Side-chain swaps in a minibinder against a Bacteroidota CoA-binding protein

The binder covers a surface of the target, a CoA-binding protein from Bacteroidota, where helices meet loops and short stretches of strand. Nonpolar side chains and exposed backbone lie there alongside several charged residues.

Target sequence, possibly one domain of the protein: MKSTLVFGASLKPHRISHQVVKKLRSRQINTSAFGVEEGHIDGVQVITNLNNLQSVHTISLYISPPNQPEYFDQILSLNPNRVIFNPGTENPEFYKLLRAKDIEVEIACTLTMLALDLY

Starting design, a 94-residue minibinder: MLTKEEKKALKVMEKVLDDEGVKYEVKEKKNAVIIYIGDFVNNFKFSKNDDGTLTISYTSSETTDDEVLDEFTDVLPLFWLKLKAELGVRVIFQ

The two are predicted to dock like this:
Amino acid sequence: MKSTLVFGASLKPHRISHQVVKKLRSRQINTSAFGVEEGHIDGVQVITNLNNLQSVHTISLYISPPNQPEYFDQILSLNPNRVIFNPGTENPEFYKLLRAKDIEVEIACTLTMLALDLY
Amino acid sequence: MLTKEEKKALKVMEKVLDDEGVKYEVKEKKNAVIIYIGDFVNNFKFSKNDDGTLTISYTSSETTDDEVLDEFTDVLPLFWLKLKAELGVRVIFQ
Repeated sequence: MKSTLVFGASLKPHRISHQVVKKLRSRQINTSAFGVEEGHIDGVQVITNLNNLQSVHTISLYISPPNQPEYFDQILSLNPNRVIFNPGTENPEFYKLLRAKDIEVEIACTLTMLALDLY
Repeated sequence: MLTKEEKKALKVMEKVLDDEGVKYEVKEKKNAVIIYIGDFVNNFKFSKNDDGTLTISYTSSETTDDEVLDEFTDVLPLFWLKLKAELGVRVIFQ
């Protein structure tokens, strides 16, 4: 199973990052969520601090490129197998850092991968 | 007013909505389309990239209707897939 951290999860139901948490859980994927506001999405706690988070297989990014640099070190230290850059989050500078640590970079839409069973 | 290319993108989105049985209303604006699903407002703004390709930026209003949200989140992946595959359109979700 590809345990997944949704990075940039929103408590607002209409936001894509909110719906991604719900869709991952509906597929019985072990799901963690990090965002700017603490709360819950269908029993998944949205945390604002990564200190106690265990490593995950996949990080699904919903943070825009200008906001990504402050998280580079934290994401690298989690050492995931892959990072998915969802539409609008593409950042070639970050690809270089990830690839240097042999972390797979996937430029894709997480919802589409789930819908097509390509996750 | 939508350009010819933007109208093609709208037709792709309308076909997806029609095929999925979603009831919707469309309002065309300059370089944008608003798709209403009940009181759920979905804005698709068109912009042209430096290489001449089209980007669609999606945003939406809040809604408390869980059934509408579930229905639409099944549609969004198809928009991304079909717009990219058929027209080379880049879709950005907000």

The binder's second helix lies across target residues P13 to K23 and L111 to L116, while its C-terminal tail reaches the target loop around P87. Every structure and binding outcome here comes from computation, not measurement. Each step makes a pair of swaps in the binder and is compared with the working design, the best one up to that point.

Step 1. Y58W+L81Q ranks lower than the starting design. Binder Y58, on the fourth strand, rests against target I16, and L81, on the second helix, meets target L116. The variant cannot be placed reliably, so its contacts are unknown. Tryptophan may crowd I16, or polar glutamine may be a poor partner for a leucine.

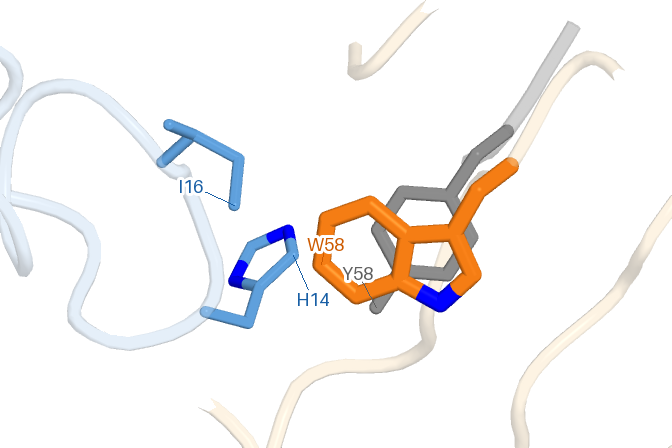
Y58W near target H14 and I16, with the old side chain gray, the new one orange and target residues blue. These views use one predicted model apiece and draw its polar contacts as dashes; some don't hold up in repeat predictions, and the text doesn't count them.

Step 2. S60Y+T73L is predicted to impair binding. Binder S60 is a loop residue that only grazes target H14, while helical T73 lies against target Q19 and hydrogen-bonds to K23. The new binding geometry is uncertain. Leucine has no hydroxyl to offer the lysine, and tyrosine needs much more room than serine, so either could be responsible.

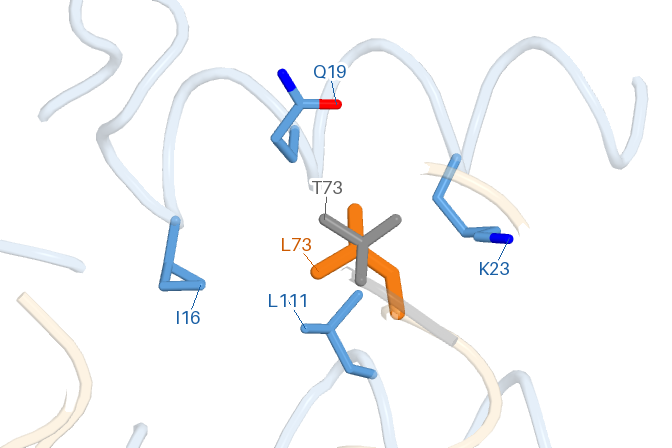
T73L with target I16, Q19, K23 and L111.

Step 3. With L69F+V91A, predicted affinity falls. In the working design, L69 on the second helix fits against target P13 and H14, and V91 in the tail brushes target P87. No dependable arrangement emerges for the variant. A rigid aromatic ring may fit the first site poorly, while alanine offers less surface to the proline.

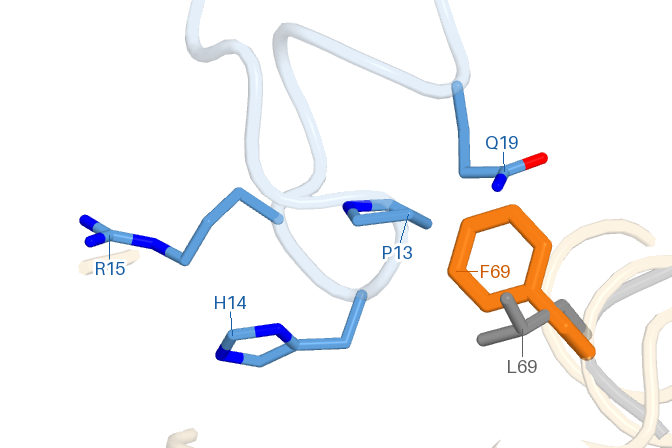
L69F, overlaid on the earlier design's pose, with target P13, H14, R15 and Q19.

Step 4. S60K+D70T is less likely to bind, by the model. Both original residues make only light contact, S60 with target H14 and helical D70 with target Q19 and K23, and the variant's position is unresolved. Charge is a plausible cause, since the swaps add a base and remove an acid opposite a lysine-rich part of the target.

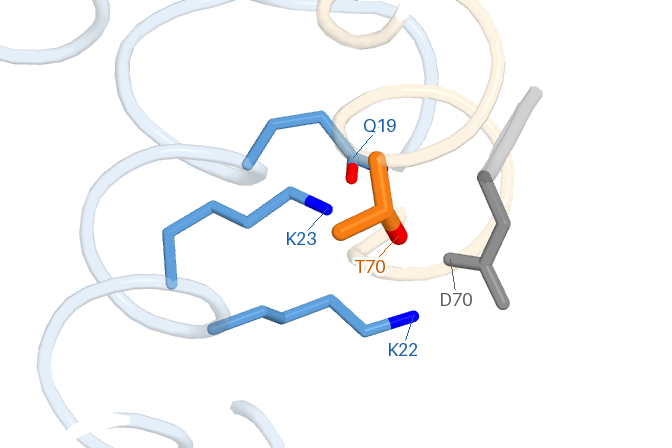
D70T, overlaid on the earlier design's pose, with target Q19, K22 and K23.

Step 5. E62I+Q94H gives a predicted loss. Binder E62 sits in a loop against target H14, and the terminal Q94 forms a hydrogen bond with target R15 that involves backbone. The model cannot settle on a placement for the variant. Isoleucine removes an acid from a basic neighborhood, though the histidine at the chain's end could matter as well.

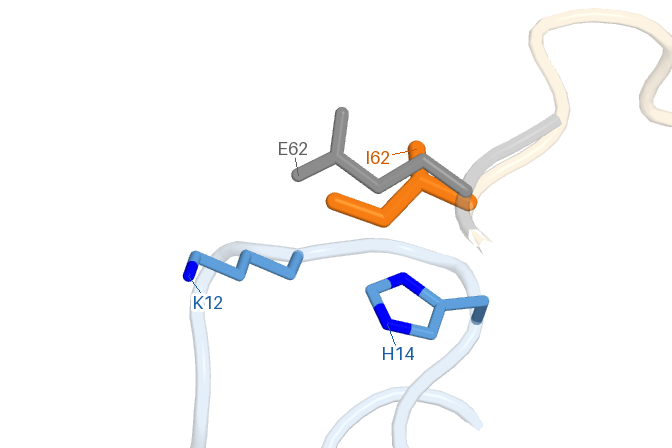
E62I, overlaid on the earlier design's pose, with target K12 and H14.

Step 6. Y58A+L81D ranks below the working design. Alanine removes the ring that meets target I16, and aspartate puts a charge where leucine meets target L116. Again there is no trustworthy complex to inspect. Together with step 1, this suggests that L116 prefers a nonpolar partner, but position 58 changes both times and could account for both results.

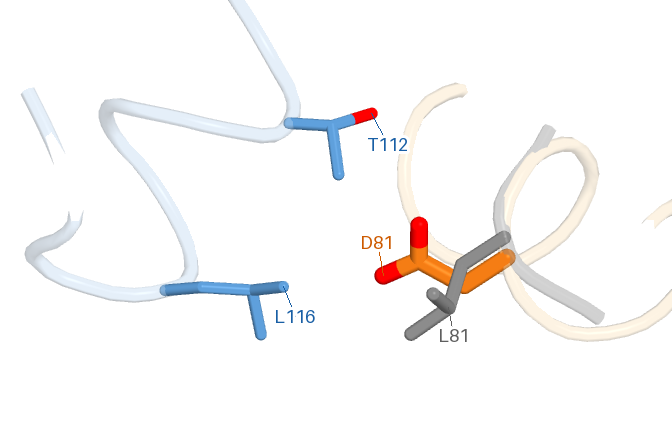
L81D, overlaid on the earlier design's pose, with target T112 and L116.

Step 7. Predicted affinity drops with E62H+R90Q. The swaps replace the binder's glutamate beside target H14 and its tail arginine, which forms a salt bridge with target E90. How the variant sits is unclear. Neutral glutamine cannot reproduce that charge pair, and position 62 loses its acid as it does in step 5.

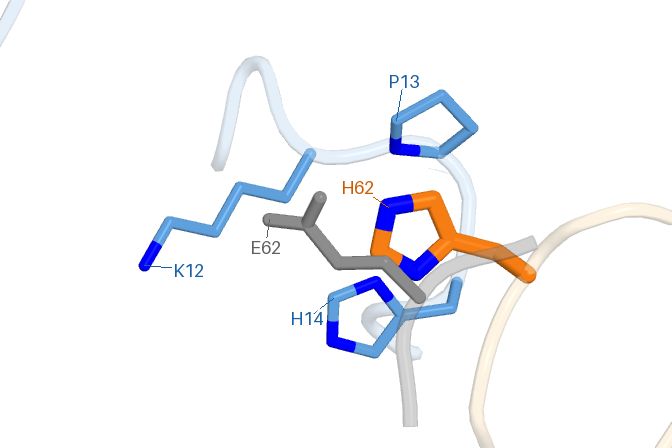
E62H with target K12, P13 and H14.

Step 8. D66E+V91P is predicted to improve binding and becomes the working design. On the second helix, D66 has no lasting contact, whereas the longer glutamate just reaches target K22. In the tail, proline turns valine's glancing contact with target P87 into real packing, and binder F93 gains a backbone-to-backbone hydrogen bond with P87. Proline may hold the tail in a suitable shape, although the glutamate could contribute too. The gain comes despite binder W80 losing its packing with P87 and binder R90 losing its salt bridge.

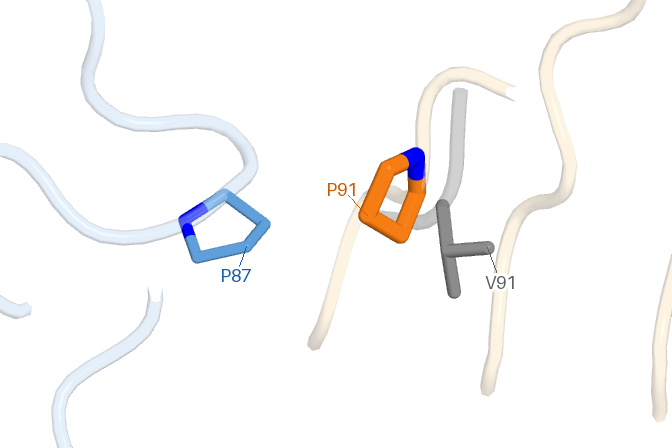
V91P beside target P87.

Step 9. D74T+W80Y ranks higher, and both swaps are carried forward. Both lie on the second helix. W80 by now only skims target C109 and T112, while tyrosine nestles against both and against P87, suggesting that the smaller ring fits this spot better. Threonine gives up D74's salt bridge with target K23 and makes no stable contact, so that bridge appears dispensable here. Elsewhere, binder E62 gains a salt bridge with target K12, and binder T73 loses a hydrogen bond to Q19 and its contact with L111.

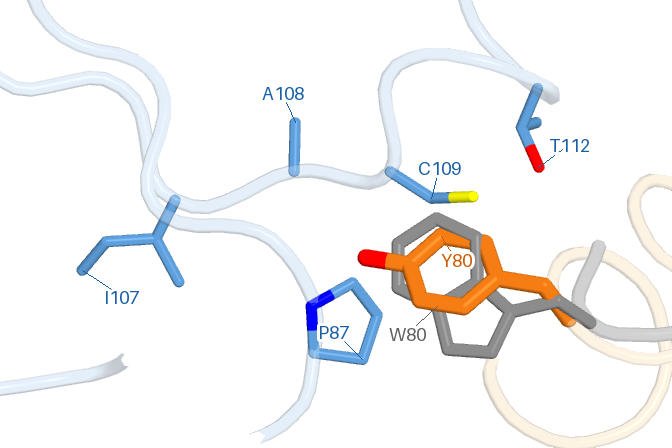
W80Y with target P87, I107, A108, C109 and T112.

Step 10. S61Y+F93M brings a large predicted loss. Binder S61, in a loop, lightly touches target H14. F93 lies against target I16 and P87 and hydrogen-bonds to P87 through its backbone. The variant has no reliable placement. Flexible methionine may fill the site less well than a flat ring, or tyrosine may be too bulky for the loop.

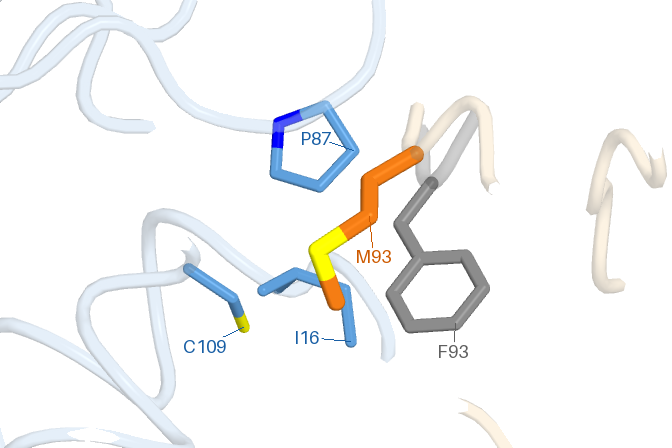
F93M with target I16, P87 and C109.

Step 11. With Y58L+L69M, predicted affinity falls sharply. Leucine at 58 loses the tyrosine's contact with target I16, and methionine at 69 keeps target H14 but trades P13 for Q19. Binder F93 also loses I16 and its backbone bond to P87, and the salt bridge from binder E62 to target K12 disappears. The weaker coverage of hydrophobic I16 is a possible explanation.

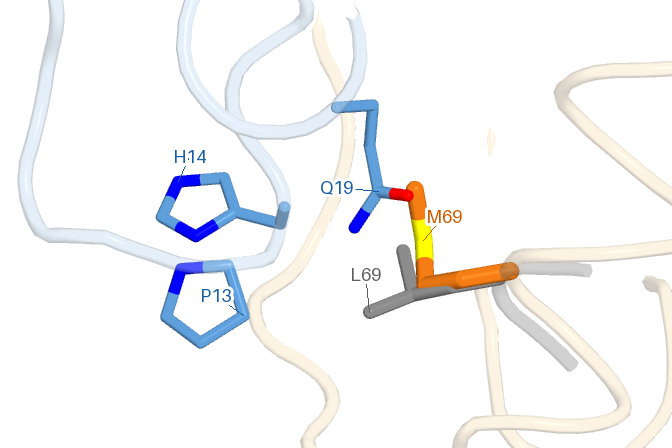
L69M with target P13, H14 and Q19.

Step 12. F44A+S61P ranks far higher and becomes the working design. Neither phenylalanine nor alanine at 44, on the third strand, has a steady target contact, and proline at 61 grazes target H14 just as serine does. Local contacts therefore do not explain the gain. Elsewhere, binder T73 and L76 now meet target L111, and L81 meets T112. Meanwhile binder F40 leaves target H14, Y58 leaves I16, and E62 loses its bridge to K12. A smaller side chain at 44 or a stiffer loop may let the second helix seat better.

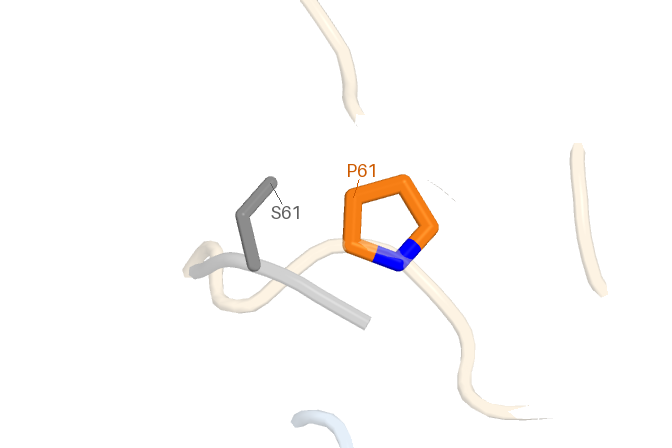
S61P, with the old binder overlaid on the new pose and no target residue near enough to draw.

Step 13. F72Y+A85K is much less likely to bind, by the model. Neither original residue, both on the second helix, holds a contact with the target. The tyrosine just brushes target I16, and the lysine finds no partner. Binder P77 gains a backbone hydrogen bond with target T112, but T73 and L76 lose L111, and L81 loses its packing with T112. These are the contacts gained in step 12, which supports the inference that the seating of this helix matters.

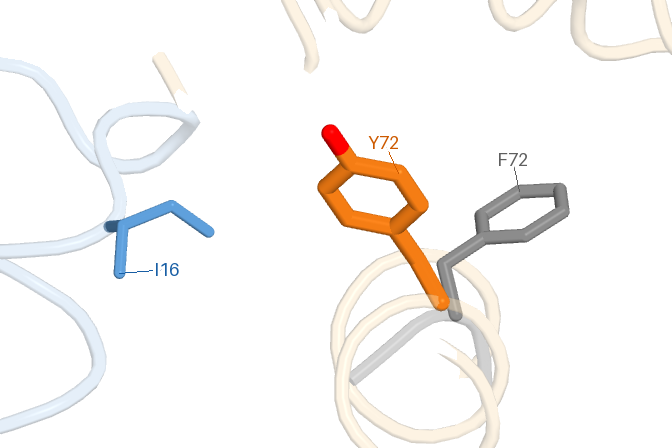
F72Y near target I16.

Step 14. R90K+I92E is predicted to impair binding severely. In the working design, binder R90 again forms its salt bridge with target E90, lies along P87, I107 and A108, and hydrogen-bonds to the backbone of F85 and A108. Its tail neighbor I92 covers target P87 and G88. The variant's geometry is undetermined. Lysine keeps the charge but lacks arginine's broad, flat array of hydrogen-bond donors, and glutamate brings an acid onto a nonpolar patch near target E90.

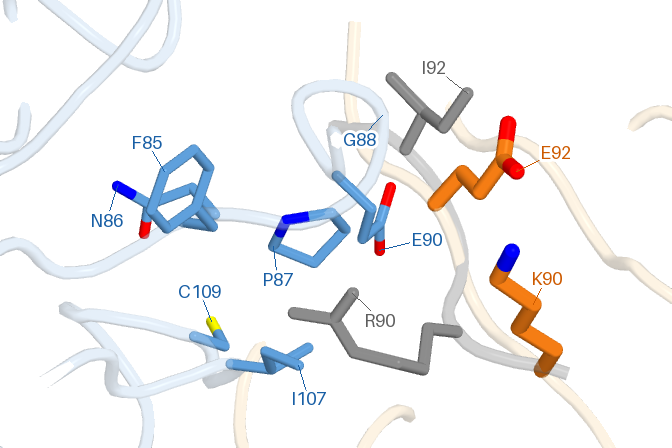
R90K and I92E with target F85, N86, P87, G88, E90, I107 and C109.

Step 15. Y58K+P77A ranks far lower. Binder Y58 no longer has a steady target contact, while P77, in the second helix, sits against target L111, T112 and A115. No credible complex is obtained. Alanine loses the proline ring and may change the helix's shape. Lysine at 58 could also disturb the binder's fold, so the loss cannot be assigned to P77A.

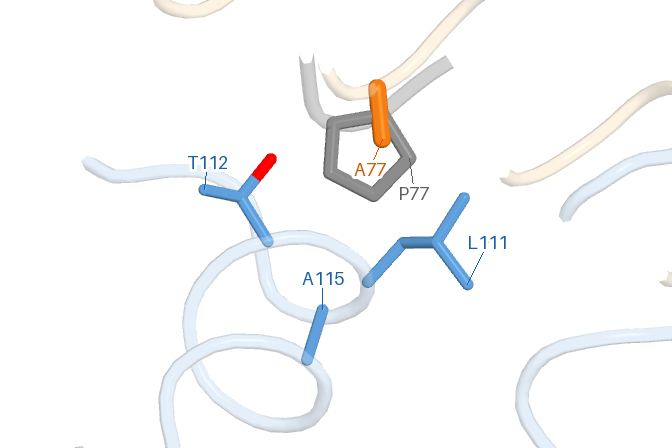
P77A, overlaid on the earlier design's pose, with target L111, T112 and A115.

Step 16. Predicted affinity falls steeply with D70N+F93Y. Binder D70 now forms a salt bridge with target K23, which neutral asparagine reduces to a faint contact. Tyrosine at 93 keeps target I16 but loses phenylalanine's contact with C109. Binder L76 also leaves target L111, and R90 loses I107 and its hydrogen bond to A108. Either the missing charge or a hydroxyl in a largely nonpolar site may unsettle the interface.

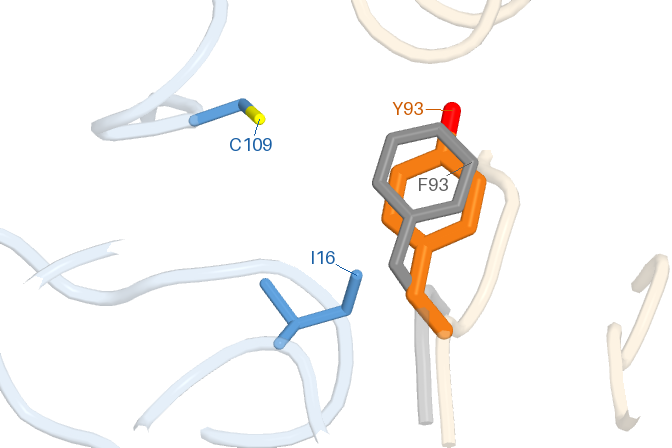
F93Y with target I16 and C109.

The best design is the one from step 12, carrying F44A+S61P+D66E+D74T+W80Y+V91P. It ranks far above the start, and its modelled interface is confident.

Final sequence: MLTKEEKKALKVMEKVLDDEGVKYEVKEKKNAVIIYIGDFVNNAKFSKNDDGTLTISYTSPETTDEEVLDEFTTVLPLFYLKLKAELGVRPIFQ

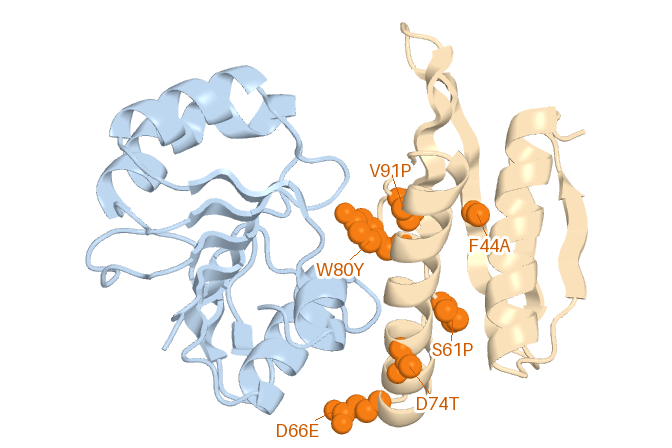
The final complex, with the target pale blue, the binder pale orange and side chains that differ from the start as orange spheres.

The predictions favor a helix that presents nonpolar side chains to the target's hydrophobic patch. Binder L76 covers target I16 and L111, P77 meets L111, T112 and A115, and L81 meets T112 and L116. Tyrosine at 80 fits against P87, C109 and T112. Toward the target's basic side, the favored residues are acidic or polar: binder E62 by H14, E66 paired with K22, and D70 and T73 engaging K23, with L69 lying over P13, H14 and Q19.

In the tail, the predictions favor arginine at 90 for target E90 and the nearby backbone, proline at 91, isoleucine at 92 over P87 and G88, and phenylalanine at 93 against I16 and C109. Binder Q94 adds backbone hydrogen bonding with R15 and I16. Alanine at 44 and proline at 61 are worth keeping together, although they make little or no contact.

The predictions argue against removing the acids at 62 and 70, putting polar or charged groups at 81 and 92, and replacing Y58, L69, P77, R90 or F93, even with similar residues. Because every swap is tested in a pair, each single-position preference remains an inference.